# Designing a minibinder for the copper chaperone CopZ

This site on CopZ, a copper chaperone from Gelidibacter, poses a mixed chemical problem. Exposed strands lie among loops carrying both aromatic and charged side chains, so a binder has to cover greasy surface without burying polar groups unpaired.

Target sequence: MTFISENIIPGNYGKKFTTDVDEASEQAKLEAAIMDVEGVKDVVFEKDVFPLVFTVYTNQVVDITDLQNKALELGFHVIAKEPFFPLF

Starting minibinder, 94 residues: HRRRLHLRVNFDRLLALIERRFPDDPVVTERAEQMFRGNGDRLNREAFDSPDGEITDRQIRMFAGILLENLGISPSRFDTVYDMIRDAIEVRLQ

Co-folded model of the target and the binder:
Amino acid sequence: MTFISENIIPGNYGKKFTTDVDEASEQAKLEAAIMDVEGVKDVVFEKDVFPLVFTVYTNQVVDITDLQNKALELGFHVIAKEPFFPLF
Amino acid sequence: HRRRLHLRVNFDRLLALIERRFPDDPVVTERAEQMFRGNGDRLNREAFDSPDGEITDRQIRMFAGILLENLGISPSRFDTVYDMIRDAIEVRLQ
């Protein structure tokens, strides 16, 4: 069930994503692009994790597809980590 | 204008490969079916679409990592999962 979770809702917990970015210079470009999306407050990358994981914090409702389109303009993919499976 | 060929993952084929390679683990195959059913277009859009129609090694590596985590597959099987994804790639007309 991904359509209900296509938005990032403001809060202290953020929304986690994985990405196919795997180099530091690409990470810096991705971070800058995500930070440029209206409503994004912060982007925090996890260390020593494969595939690379980052959390987006927002102060507005943000459509996940806006993040994905910004990343794709740079040649990168970002995918929301949860939920991928419907909960029973 | 000319139709373009592009690569995408055939998720019905990927499910069949998973069922073949994990025959004694119904949790893995049940989770794969739940993840893939009705989601093939979305998964391809999110993980595999690119302007040049190609699928790169890093896209396959990312998706293999996602499958290990979401299906509960041991990280020691990464190369197996990578190969299954590669084997499920097909050519499509756009």

All structures and binding changes here are computer predictions, with nothing measured at the bench.

## Helix 3 and the neighboring helix 2

The first variant changes R to P at binder position 61, in helix 3, where arginine rests against target F50. Predicted affinity falls sharply, and no reliable binding arrangement emerges. Proline lacks a backbone amide hydrogen and probably disrupts the helix.

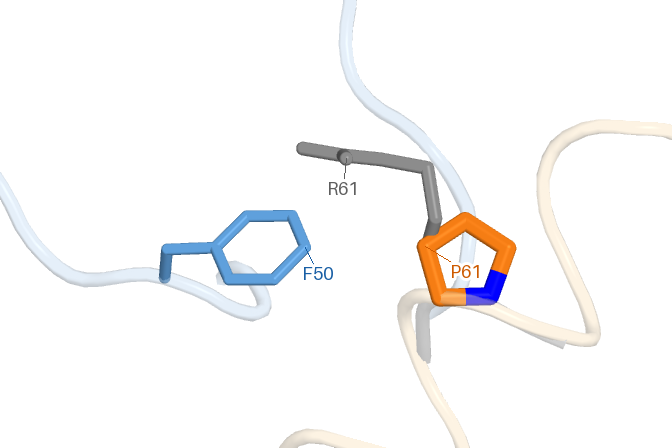
R to P at position 61 beside target F50, with the old side chain gray, the new one orange and the target blue. In every panel, a dashed line is a polar contact in that particular model; only those that persist from model to model count as bonds in the text.

Next come Q to F at position 59 and G to I at position 65. Binder Q59 lies against target H77 and hydrogen bonds to it, while G65 grazes target P51. The pair comes out far behind in the prediction, with no dependable placement. A lost hydrogen bond or crowding by isoleucine could be responsible.

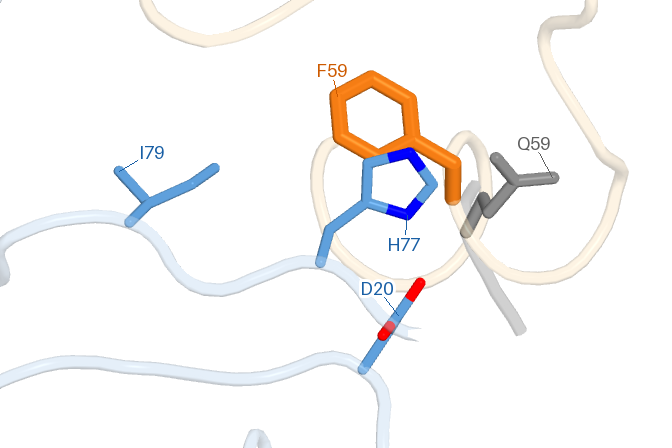
Q to F at position 59, with target D20, H77 and I79.

In helix 2, G to Q at position 38 replaces a residue with no consistent target contact. The predicted gain is large, making this the best design so far. Q38 now touches target P86, and replacing flexible glycine may also steady the helix.

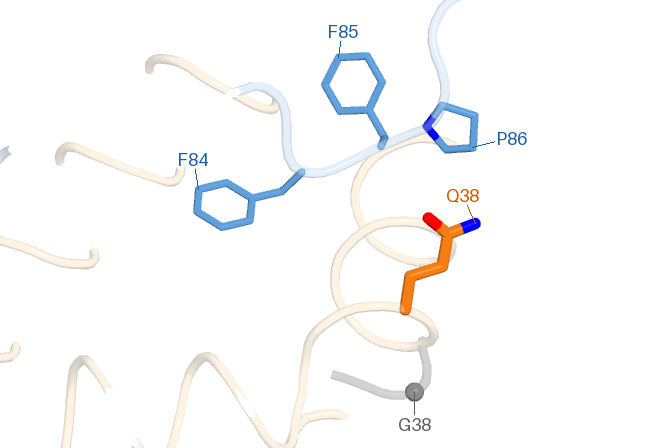
G to Q at position 38, with target F84, F85 and P86.

## Charged contacts and the edges of the site

With Q38 carried forward, a variant combines R to M at position 58 and E to K at position 69. Binder R58 leans on target D20 and forms salt bridges with D22 and E26, while binder E69 pairs with target K81. It is predicted to bind much more weakly, and its placement is uncertain. Both mutations plausibly spoil charge pairing, though their effects cannot be separated.

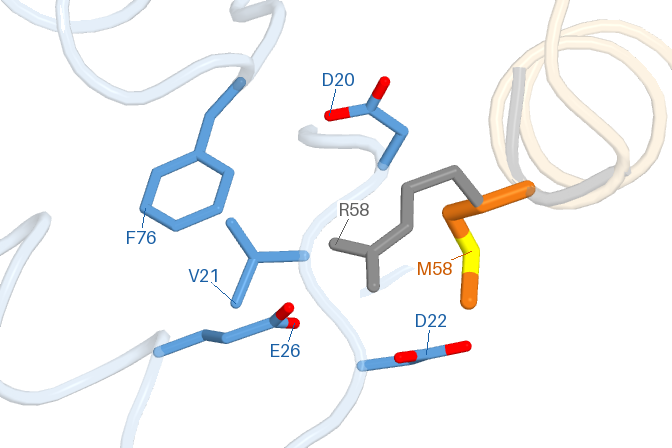
R to M at position 58, with target D20, D22, E26 and F76.

Another pairs Q to F at position 38 with S to N at position 50. Binder Q38 contacts target P86, and the loop serine just brushes target L72 and H77. Predicted binding is about the same, so neither mutation is kept. N50 hydrogen bonds to target H77 while F38 finds no lasting partner, changes that may offset each other.

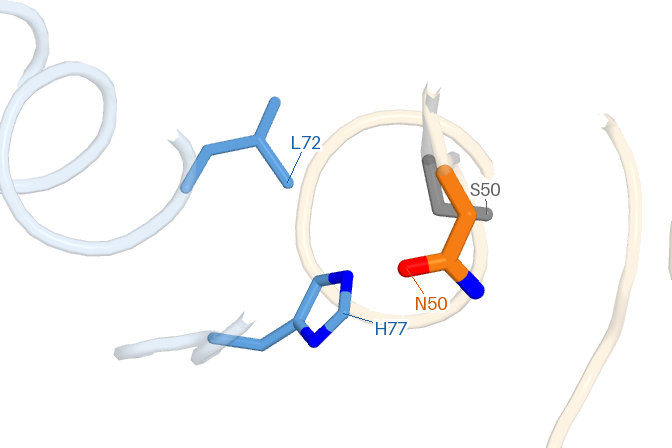
S to N at position 50, with target L72 and H77.

R to F at position 42 comes with S to F at position 50. Binder R42 forms a salt bridge with target E82, whereas S50 only skims the target. The predicted effect is strongly negative. The binder docks differently, with F42 against target Q68, L72, H77 and I79 and its own F50 making no steady contact. These new contacts apparently fail to compensate for the original arrangement.

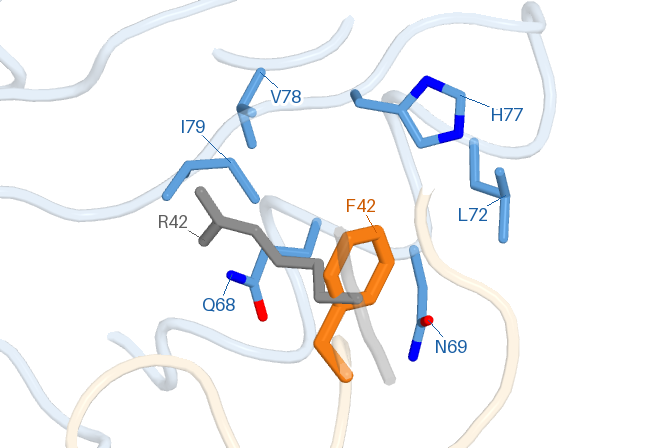
R to F at position 42, with target Q68, L72, H77 and I79.

Q to I at position 34 alters a helix 2 residue touching target P86. Predicted affinity holds level, and Q34 stays. The isoleucine meets target F85 instead, while binder M62 loses contact with target T18, which suggests a roughly even trade.

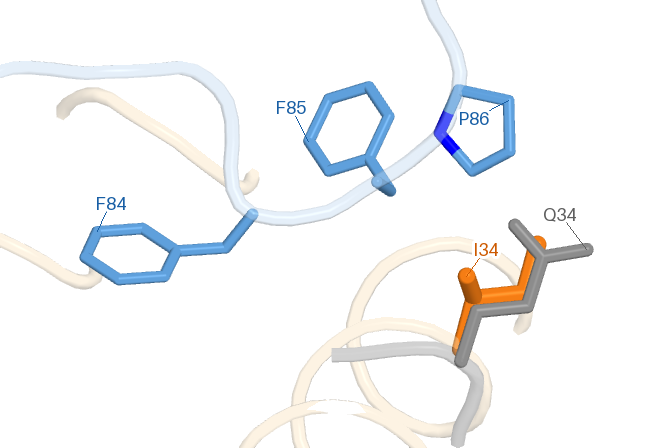
Q to I at position 34, with target F84, F85 and P86.

R to Y at position 58 replaces the arginine facing target D20, D22 and E26. The result is a large predicted loss, without a well-defined complex. Tyrosine can hydrogen bond, but this acidic patch probably needs a positive charge.

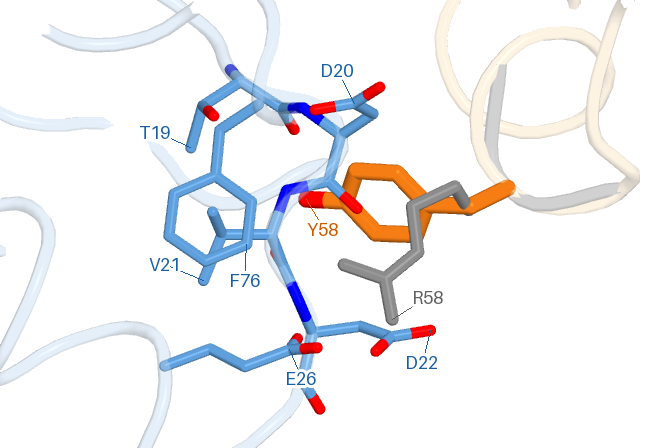
R to Y at position 58, with target D20, D22 and E26.

R to E at position 42 reverses the charge paired with target E82. This variant falls far behind in the prediction and cannot be placed reliably. Turning attraction into repulsion is a likely cause.

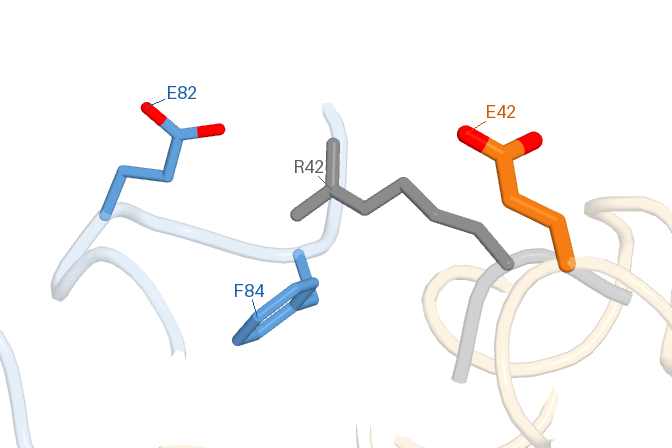
R to E at position 42, with target E82 and F84.

## Around target H77 and the flanking loops

A to H at position 47 is combined with Q to Y at position 59. Binder A47 lightly touches target H77 and I79, and Q59 hydrogen bonds to that histidine. Predicted affinity drops steeply, leaving no convincing docking. Both variants with an aromatic at 59 fare poorly, hinting that glutamine fits better, but each carries a second mutation.

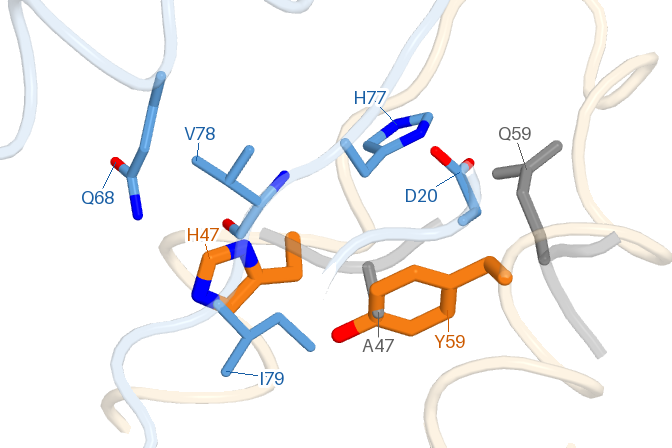
A to H at position 47 and Q to Y at position 59, with target D20, Q68, H77 and I79.

D to P at position 49 changes a loop residue whose backbone hydrogen bonds to target H77. Much weaker binding is predicted, with the bound arrangement unresolved. Proline may remove that bond or bend the loop out of position.

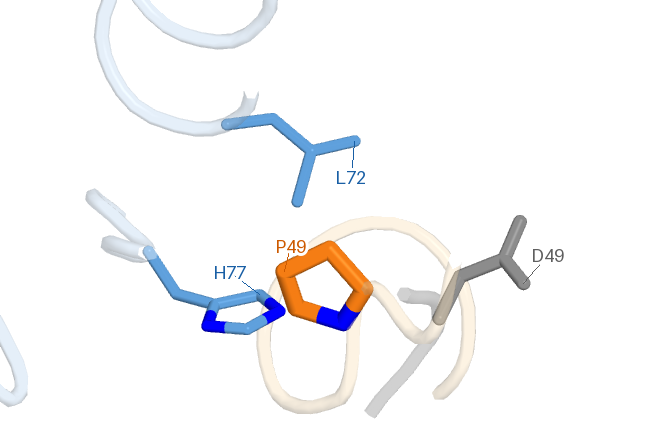
D to P at position 49, with target L72 and H77.

R to H at position 58 revisits the arginine bridging target D22 and E26. The predicted loss is large, and no trustworthy complex appears. Histidine is shorter and mostly neutral, so like methionine and tyrosine it probably cannot deliver a charge to these carboxylates.

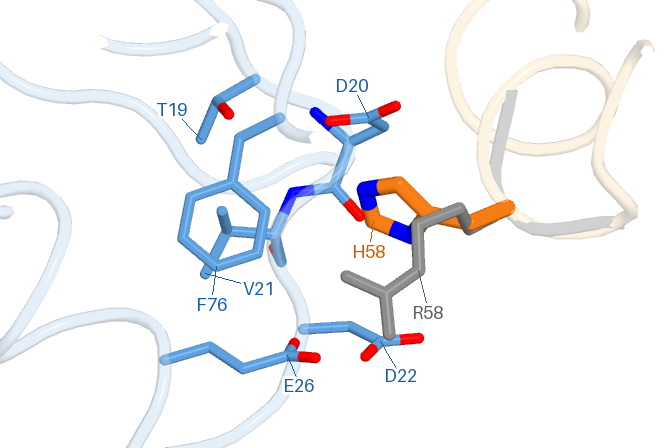
R to H at position 58, with target D20, D22 and E26.

R to E at position 31 and F to D at position 78 replace binder residues lying against target F85 and F50, respectively. The predicted effect is heavily negative, and the binder has no clear placement. Carboxylates may suit these aromatic surfaces poorly, or the binder's fold may suffer; neither mutation is tested alone.

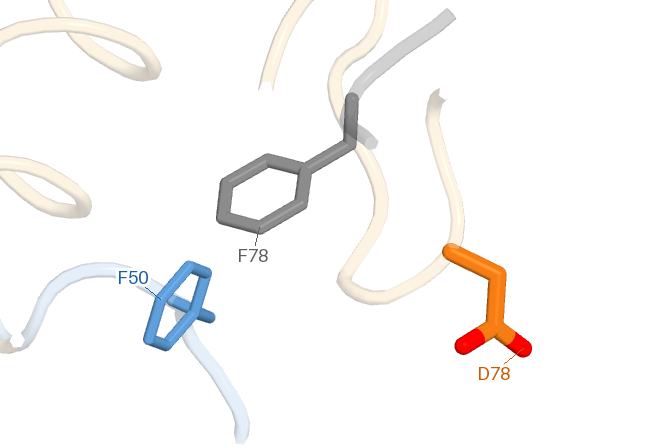
F to D at position 78, with target F50.

## Over the target's strands

Q to I at position 34 returns alongside M to W at position 62. Binder Q34 touches target P86, and M62 covers target T18, T19, D20 and I79. This variant is predicted to bind far more tightly and becomes the best design so far, with both mutations carried forward.

W62 keeps methionine's contacts, adds target P51 and H77, and hydrogen bonds to target T18 and the backbone of T19. Binder R58 gains a hydrogen bond to the backbone of target D20, while binder F78 leaves target F50. I34 has no steady contact and changes little when tested alone, so the gain probably comes from tryptophan's broad ring and its NH donor.

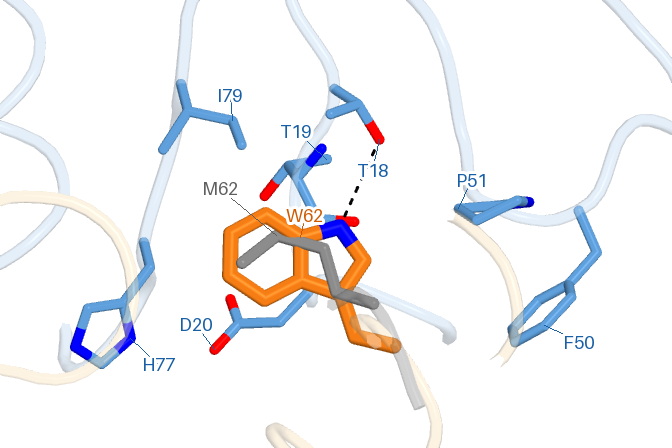
M to W at position 62, with target T18, T19, D20, P51, H77 and I79.

I to V at position 66 shortens a helix 3 side chain resting on target T18 and F85. The prediction is essentially unchanged, and I66 is retained. Valine only grazes target T18 and P51, suggesting that close packing here is not critical.

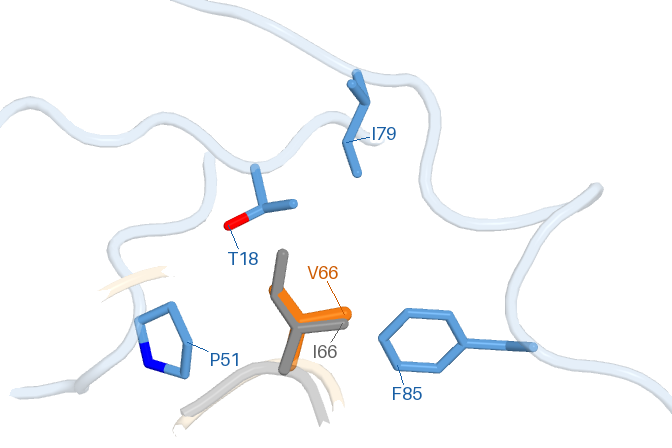
I to V at position 66, with target T18, P51 and F85.

E to S at position 46 is paired with W to F at position 62. Binder E46 touches and hydrogen bonds to target Q68, while W62 spans the strands. Predicted affinity falls markedly. S46 preserves the hydrogen bond and touches target I79. F62 keeps most of the packing but loses target H77 and the hydrogen bonds to T18 and T19, and binder P51 parts from target L72. The missing indole is a plausible cause, although serine may contribute.

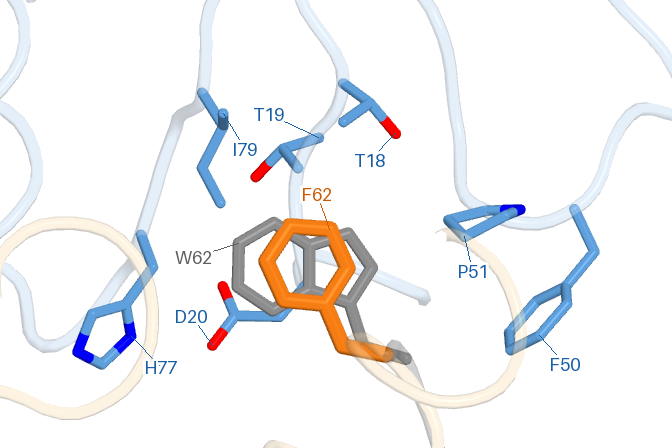
W to F at position 62, with target T18, T19, P51, H77 and I79.

## What this target wants from a binder

The best design overall carries Q to I at position 34, G to Q at position 38 and M to W at position 62. It is predicted to bind far more tightly than the start, with a confidently modelled interface.

Final sequence: HRRRLHLRVNFDRLLALIERRFPDDPVVTERAEIMFRQNGDRLNREAFDSPDGEITDRQIRWFAGILLENLGISPSRFDTVYDMIRDAIEVRLQ

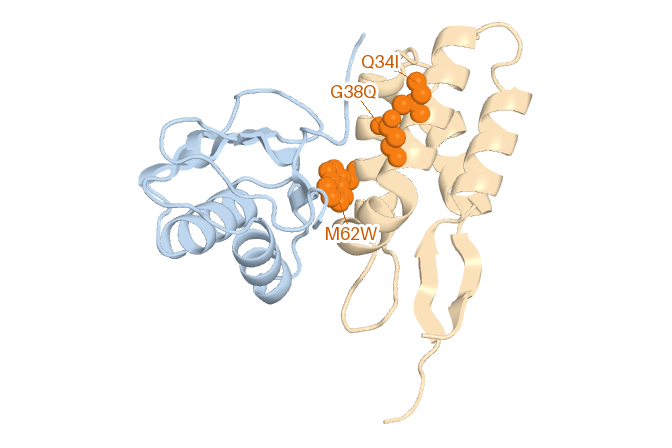
The final complex, with the target pale blue, the binder pale orange and the mutated side chains as orange spheres.

The predictions favor an interface centered on binder helix 3. Position 62 does best with tryptophan, which offers both a wide surface and hydrogen bonding over the strands, and position 58 with a long, positive arginine facing the acidic patch. Around them, binder Q59 and the D49 backbone engage target H77, binder E46 meets target Q68, and binder E69 pairs with target K81, though the side chains at 46, 59 and 69 are only tested in combinations.

On helix 2, the predictions prefer glutamine to glycine at 38 and favor keeping arginine at 42, which ends up against target F84. Positions 34 and 66 tolerate the substitutions tried. The predictions argue against proline at 49 or 61, neutral replacements at 58 and a negative charge at 42, and less directly against aromatics at 59 or acids at 31 and 78.